The target is the head-tail joining protein of an Escherichia phage.

Target sequence: MADFDNLFDEAMSRADGAIRGVMGTEAKVMSGTLSGATLVGVFDDPENIGYAGAGIRVEGTSPTLFVKTSTVSQLQRMDTLTINGRQFWVDRVGPDDCGSCHIWLGNGTPPASSRRR

Starting antibody Fv, with VH and VL each numbered sequentially: VH: QVQLVQSGAEVKKPGSSVKVSCKASGGNFRDYVSHWVRQAPGQGLEWMGEINPYLDSIDYNQRFKGRVTITADESTSTAYMELSSLRSEDTAVYYCARSSISHKFHYLDIWGQGTLVTVSS VL: DIVMTQTPLSLSVTPGQPASISCRSSQSDLPDGVVVKAHWYLQKPGQSPQLLIYENSKRASGVPDRFSGSGSGTDFTLKISRVEAEDVGVYYCMQFFNGQYTFGQGTKLEIK

In silico complex, binder last:
Amino acid sequence: MADFDNLFDEAMSRADGAIRGVMGTEAKVMSGTLSGATLVGVFDDPENIGYAGAGIRVEGTSPTLFVKTSTVSQLQRMDTLTINGRQFWVDRVGPDDCGSCHIWLGNGTPPASSRRR
Amino acid sequence: QVQLVQSGAEVKKPGSSVKVSCKASGGNFRDYVSHWVRQAPGQGLEWMGEINPYLDSIDYNQRFKGRVTITADESTSTAYMELSSLRSEDTAVYYCARSSISHKFHYLDIWGQGTLVTVSS
Amino acid sequence: DIVMTQTPLSLSVTPGQPASISCRSSQSDLPDGVVVKAHWYLQKPGQSPQLLIYENSKRASGVPDRFSGSGSGTDFTLKISRVEAEDVGVYYCMQFFNGQYTFGQGTKLEIK
């Protein structure tokens, strides 16, 4: 019983990994303790959606990066990323879902203060 | 197209200071991070620190124990590195280099010609 | 405190033969899905260092296609498919992480 559940969870984790490997986009971390690192995830930019026929958009949708949850354990709100030559900032890190999570992003530079303000 | 031209060679006594300049031609000074890297005779490259005019930040290699001061003058497109309390082991070629704020962030793609600093009694 | 370790430290190659230089980062505790890329520099005799390969595998402007790079985890490799006389010099790998730039100790390439 535990072995069956582990096999199913393992299969789902491998599928997520394969999706990131094929469809993944590189995000360069520009600030914080992970500065200099590269994250690989599935980038979804609402401004690029809508060419596949009858696409539907949700109001207030922001850009997201879908990553392994372990990837972002040290990533904090207001940290900056570069994805495809464009700047973003971390608005929030979503909850874990089977070892993966979404990062919601703001466009451009962070809206708020300098560092300690 | 950007070129980095450094100040000339210097001979210094132990305990003194040296200030090396690095003037950039071409490009917008605020689009680049300025770095200092040194190389003792017959040795490898050692990063000393950087100044980022876009973020108004300065970061140093902790190995220099606060002996390094990096500054910049945007109006002349010139970065400076000052090393104090000189010792004979500070004899080295000192390079300035640049990294881009954007896509070229985190690697040094443009280098100056180097400045030999000799510290001898 | 990252250390970049290059192997070999010295390399003699007959012109026209391949060469391979390895670099290993001591940064081994990164989470899954997080990588730190390496960059390669060549310092020819009497010259300043010059960027050769960036972000593991991308050639800098003007670098011949006989130069290639790769990386996996903390292990990085520079390859020269056919060594030429102008390739003589010292090769350095470099990595940036958490505010620090760290160079390898260098690999001297000579022609035999």

All structures and effects here are computed rather than measured, with each outcome drawn from a comparison of predicted interfaces.

## Variant 1

What does VH I101A, in CDR-H3, do to the starting design?

Result: The predicted effect is neutral, and the start remains the incumbent, or best design so far. The isoleucine only grazes target M30, and alanine makes no consistent contact. Neighboring contacts rearrange, but the larger side chain apparently contributes little here.

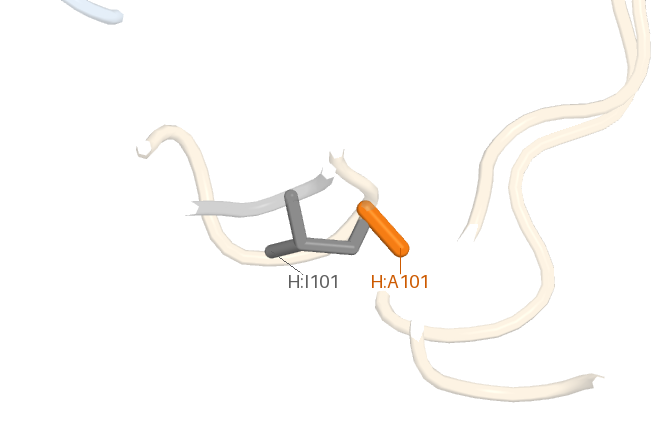
VH I101A, with the old binder overlaid on the new pose and no target residue near enough to draw; close-ups show old side chains in gray, new ones in orange and target residues in blue. In every panel, a dashed line is a polar contact in that particular model; the discussion ignores those that don't recur across predictions.

## Variant 2

How does the design respond to VL F96Q in CDR-L3?

Result: It is predicted to bind far more weakly. The phenylalanine rests against target S35 and G36, whereas the glutamine variant cannot be placed reliably on the target. A polar amide may be poorly tolerated here, although no dependable contacts are available to check this.

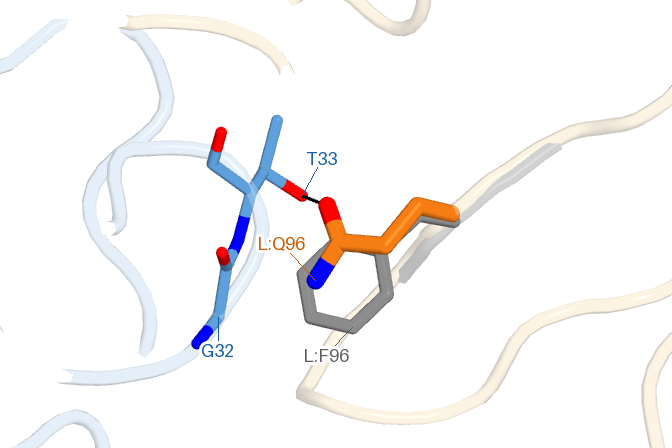
VL F96Q near target G32 and T33, with the old binder overlaid on the new pose.

## Variant 3

VL N98Q lengthens an amide side chain in CDR-L3. What follows?

Result: Predicted binding is essentially unchanged. Packing against target T33 gives way to a hydrogen bond with its backbone, while the main-chain bond to target S35 persists. That bond needs no particular side chain, which may explain the tolerance.

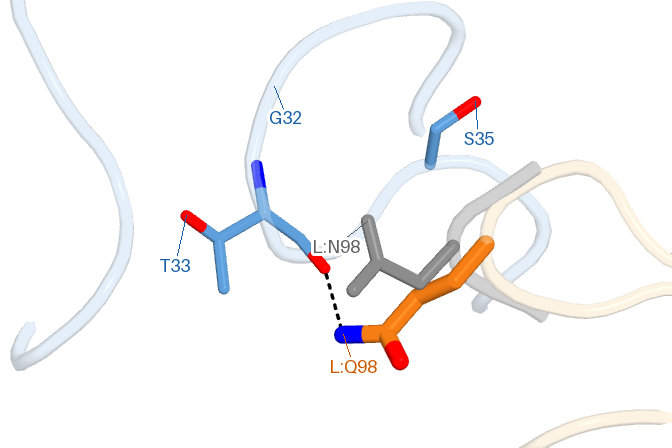
VL N98Q with target G32, T33 and S35.

## Variant 4

What happens when VH F105I replaces a ring in CDR-H3 with a branched side chain?

Result: The predicted effect is positive, and this variant becomes the incumbent. Phenylalanine touches only target M30, while isoleucine also reaches K28 and T82. A compact aliphatic group probably fits better among the nonpolar parts of these side chains. Elsewhere, VH Y54 picks up target T109, and VH H103 loses a hydrogen bond to target K28.

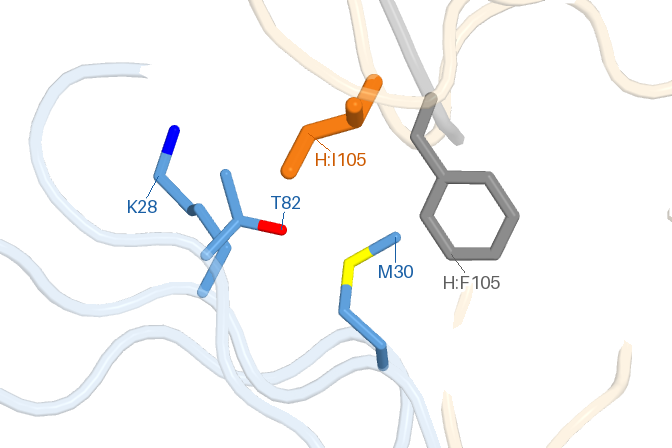
VH F105I with target K28, M30 and T82.

## Variant 5

How do VL V34K and VL K37H fare together in CDR-L1?

Result: The effect on predicted binding is strongly negative. In the incumbent, VL V34 lies against target L39 and T71, while VL K37 forms a salt bridge with target E26 and touches T38. The variant has no trustworthy pose. Placing a charge beside a leucine or removing the salt bridge could each be costly, but the two mutations cannot be separated.

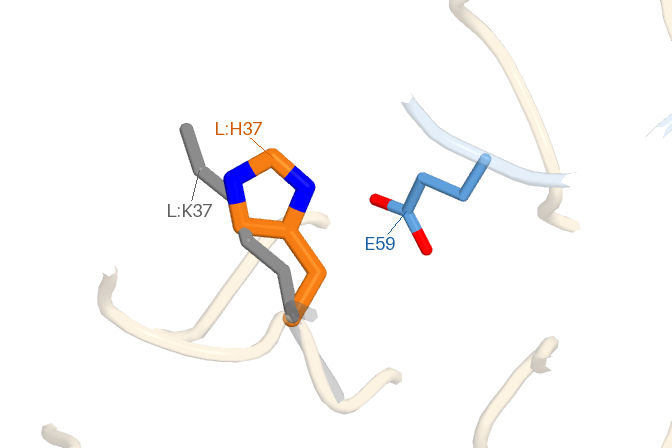
VL K37H near target E59, with the old binder overlaid on the new pose.

## Variant 6

What does a polar side chain do in CDR-H3 when introduced by VH I105Q?

Result: This variant is predicted to bind more weakly, so isoleucine stays. Glutamine keeps none of the packing against target K28, M30 and T82. The pose shifts, bringing VH R30 to target R117 and taking VH Y54 off target Q87 and T109. The site appears to prefer a nonpolar occupant.

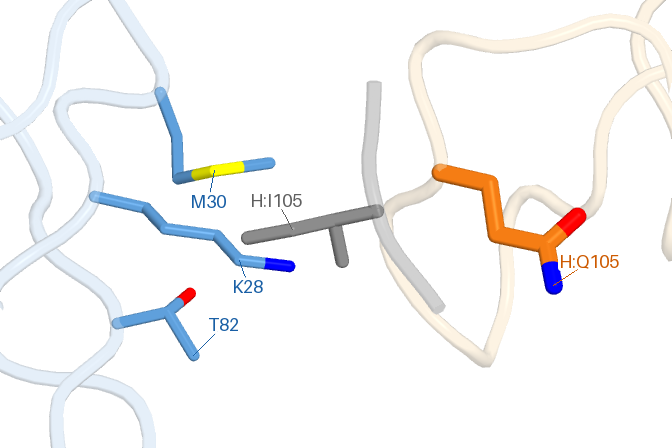
VH I105Q with target K28, M30 and T82.

## Variant 7

VH H106F exchanges one ring for another in CDR-H3. What is the effect?

Result: Tighter binding is predicted, and the mutation joins VH F105I in the incumbent. Phenylalanine retains the histidine's contacts with target M30 and G36 and adds K28. The larger, less polar ring plausibly covers the methionine and the lysine's hydrocarbon stem more fully.

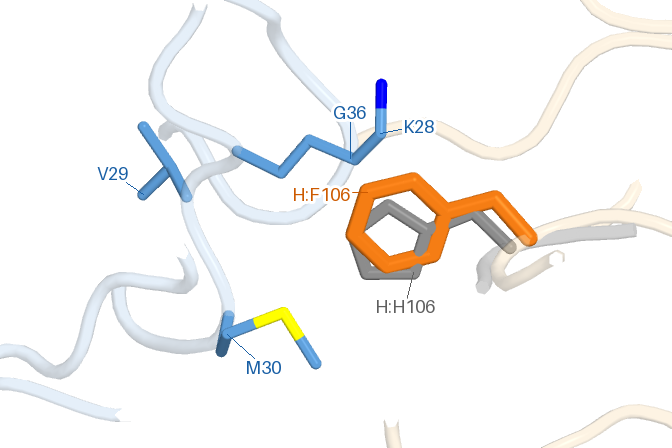
VH H106F with target K28, V29, M30 and G36.

## Variant 8

What comes of pairing VH I105P with VL D32E in CDR-L1?

Result: There is little predicted difference, and neither mutation is kept. Proline holds on to target K28 and M30 but loses T82. Glutamate preserves the contacts with target K68 and T71 and adds backbone hydrogen bonding involving S70 and T71. The changes may each be minor, or they may offset one another.

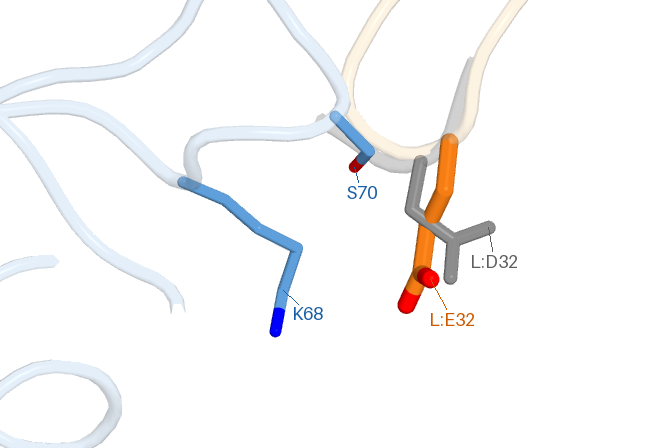
VL D32E with target K68 and S70.

## Variant 9

How does VL E55D in CDR-L2, combined with VL N98L, compare with the incumbent?

Result: The predicted effect is negative. The shorter acid still forms a salt bridge with target K28. Leucine keeps the main-chain bond to target S35 but loses the packing against T33. VH I105 also parts from target M30, and VL V36 from target A37. These losses may outweigh new contacts elsewhere, though neither mutation can be singled out.

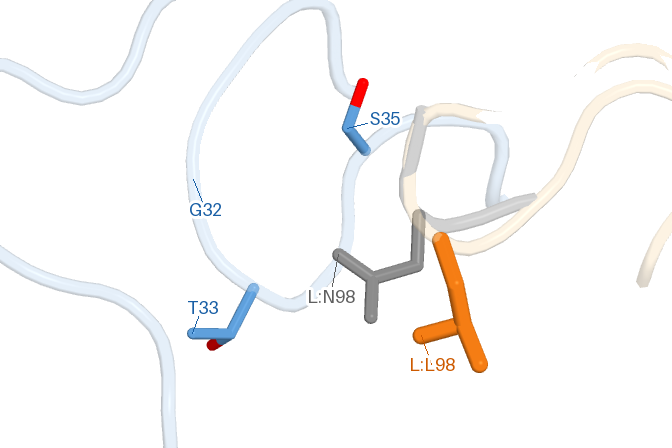
VL N98L with target G32, T33 and S35.

## Variant 10

VH F106I removes an aromatic side chain while VL V35W adds one in CDR-L1. How does the pair fare?

Result: The pair is predicted to bind more weakly. Tryptophan keeps the valine's packing and main-chain bond with target T38 and also reaches E26 and L39. Isoleucine, however, retains only target M30, and in the shifted pose VH I105 loses target K28 and M30. The added VL contacts seem not to make up for the disturbed VH packing, whichever mutation causes the shift.

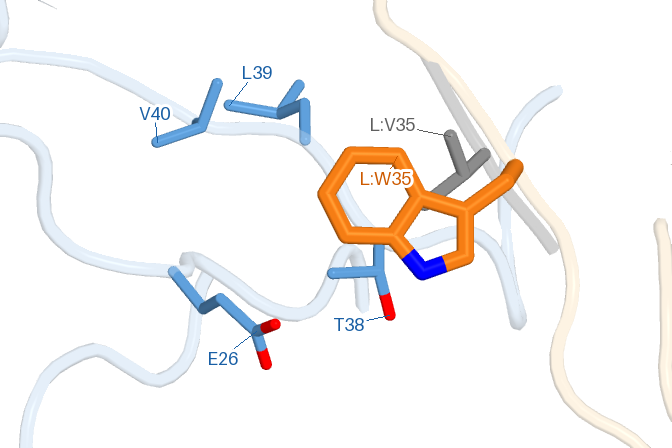
VL V35W with target E26, T38, L39 and V40.

## Variant 11

What happens when VL D32E is accompanied by VL F97L in CDR-L3?

Result: Predicted binding stays about level, and the incumbent stands. Glutamate forms a salt bridge with target K68, where the incumbent's aspartate only packs. Leucine gives up the phenylalanine's contact with target L34 and merely brushes S35 and G36. The charge pair might balance that loss, or leucine may simply be an adequate substitute.

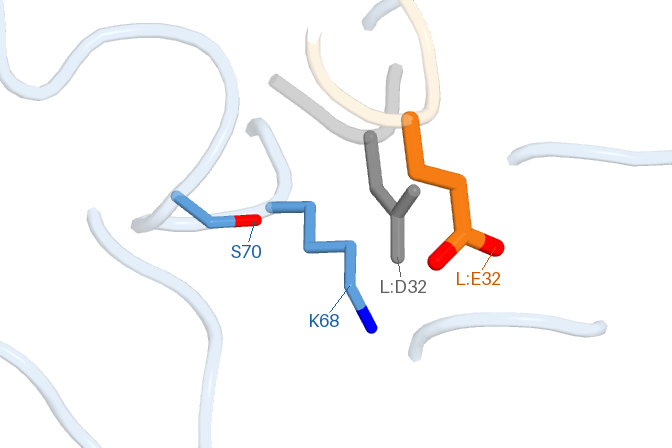
VL D32E with target K68 and S70.

## Variant 12

What is the joint effect of VH F106Q and VL D32Y?

Result: The predicted effect is neutral, so neither is adopted. Glutamine loses target M30 but still lies against K28 and G36, and it hydrogen bonds to T38 and the G36 backbone. Tyrosine keeps target K68 and T71 and adds F8, D9 and S70. These extra contacts bring no clear benefit, perhaps because new hydrogen bonds largely replace bonds to water.

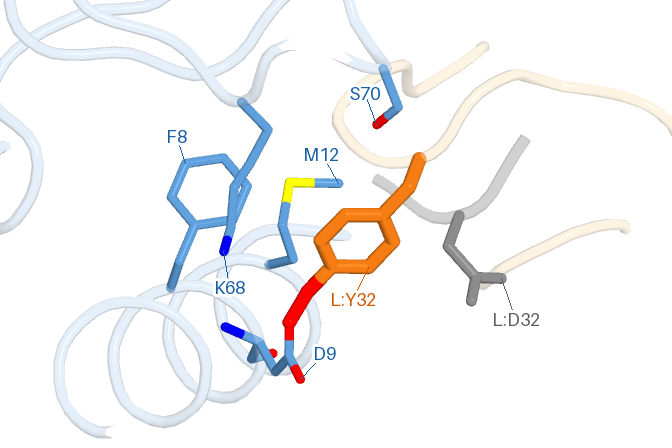
VL D32Y with target F8, D9, M12, K68 and S70, with the old binder overlaid on the new pose.

## Variant 13

VL V36I adds one carbon to a CDR-L1 side chain. What does it change?

Result: The variant is predicted to bind about as well as the incumbent, which keeps its valine. Valine sits against target A37, while isoleucine only skims G36 and A37. The extra bulk seems to find no useful space beside these small residues.

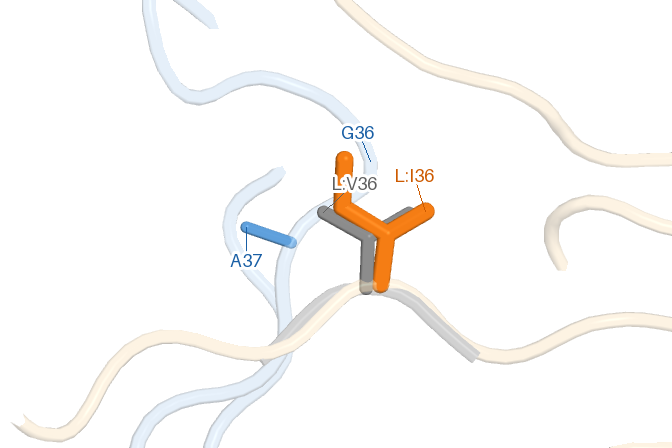
VL V36I with target G36 and A37.

## Variant 14

How does the design fare with VL F97Q alone?

Result: Weaker binding is predicted. Glutamine loses the packing against target L34 and makes only glancing contact with S35 and G36. Leucine loses the same packing in variant 11 without a net penalty, which suggests that hydrophobic character matters here, although the accompanying VL D32E clouds that comparison.

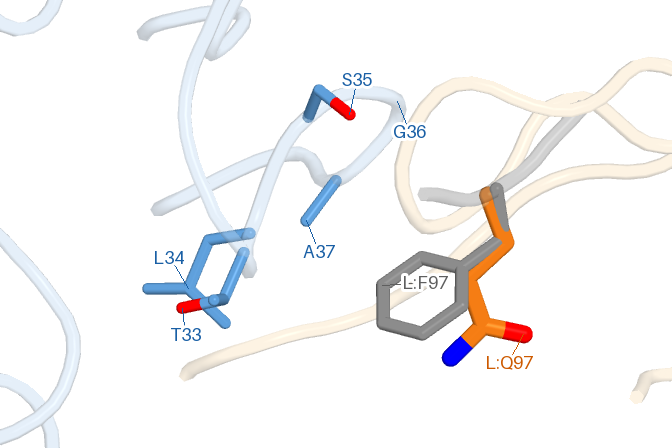
VL F97Q with target T33, L34, S35, G36 and A37.

## Variant 15

What does VH I105P do without a second mutation?

Result: Predicted binding hardly moves, and isoleucine is retained. Proline again meets target K28 and M30 without reaching T82. Set beside the phenylalanine and glutamine results, this suggests that a compact nonpolar group against target K28 and M30 matters more than the threonine contact.

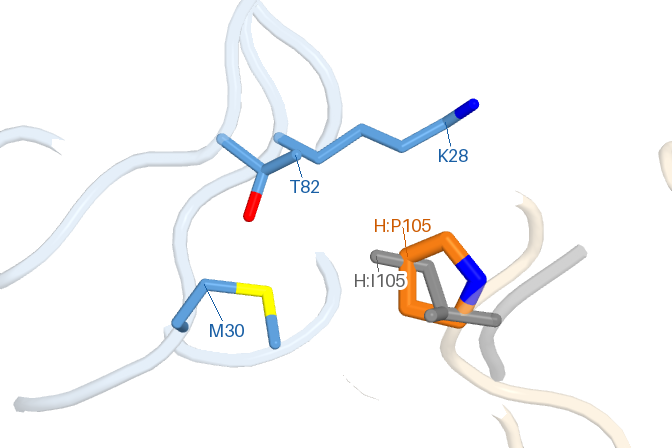
VH I105P with target K28, M30 and T82.

## Variant 16

What follows from combining VL K37Y with VL F96A?

Result: The predicted effect is positive, and both enter the incumbent. Tyrosine replaces the salt bridge to target E26 with a hydrogen bond and packing, keeps T38, and removes a positive charge near target K28. Alanine has only faint contact with target S35 and G36, where phenylalanine packs. Meanwhile, VH I101 gains target M30 and T82, and VH L55 gains target T80. Relief of charge repulsion or extra room for the loops to settle could explain the gain, but neither mutation is tested alone.

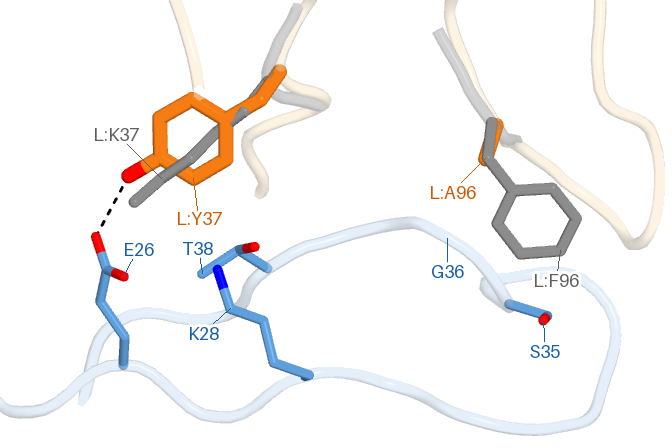
VL K37Y and VL F96A with target E26, K28, S35, G36 and T38.

## The final design

Variant 16 is the best overall. It carries VH F105I, VH H106F, VL K37Y and VL F96A, has a confidently modelled interface, and is predicted to bind far more tightly than the start.

Final sequence: VH: QVQLVQSGAEVKKPGSSVKVSCKASGGNFRDYVSHWVRQAPGQGLEWMGEINPYLDSIDYNQRFKGRVTITADESTSTAYMELSSLRSEDTAVYYCARSSISHKIFYLDIWGQGTLVTVSS VL: DIVMTQTPLSLSVTPGQPASISCRSSQSDLPDGVVVYAHWYLQKPGQSPQLLIYENSKRASGVPDRFSGSGSGTDFTLKISRVEAEDVGVYYCMQAFNGQYTFGQGTKLEIK

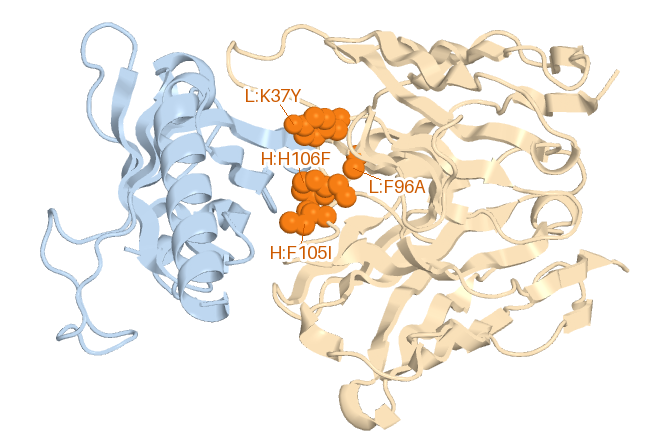
The final complex, with the target in pale blue, the binder in pale orange and side chains that differ from the start as orange spheres.

## What this target wants

The predictions favor nonpolar packing by CDR-H3 over target K28 and M30. The clearest evidence supports a compact aliphatic residue at VH 105, either isoleucine or proline, and phenylalanine at VH 106. Glutamine at VH 106 is tolerated in the one pairing tried.

On the VL side, the favored design makes main-chain hydrogen bonds from VL V35 to target T38 and from VL N98 to target S35. Around them, hydrophobic VL V34, V36 and F97 cover target L39, A37 and L34. An acid at VL 55 pairs with target K28, and tyrosine at VL 37, facing target E26, is favored together with alanine at VL 96. VL 32 keeps its backbone hydrogen bond to target T71 with each side chain tried.

The predictions argue against glutamine at VH 105, VL 96 or VL 97. They also disfavor VL V34K with VL K37H, VL E55D with VL N98L, and VH F106I with VL V35W, each judged only as a pair. Added contacts at the edges seem less valuable than preserving the fit around target K28 and M30.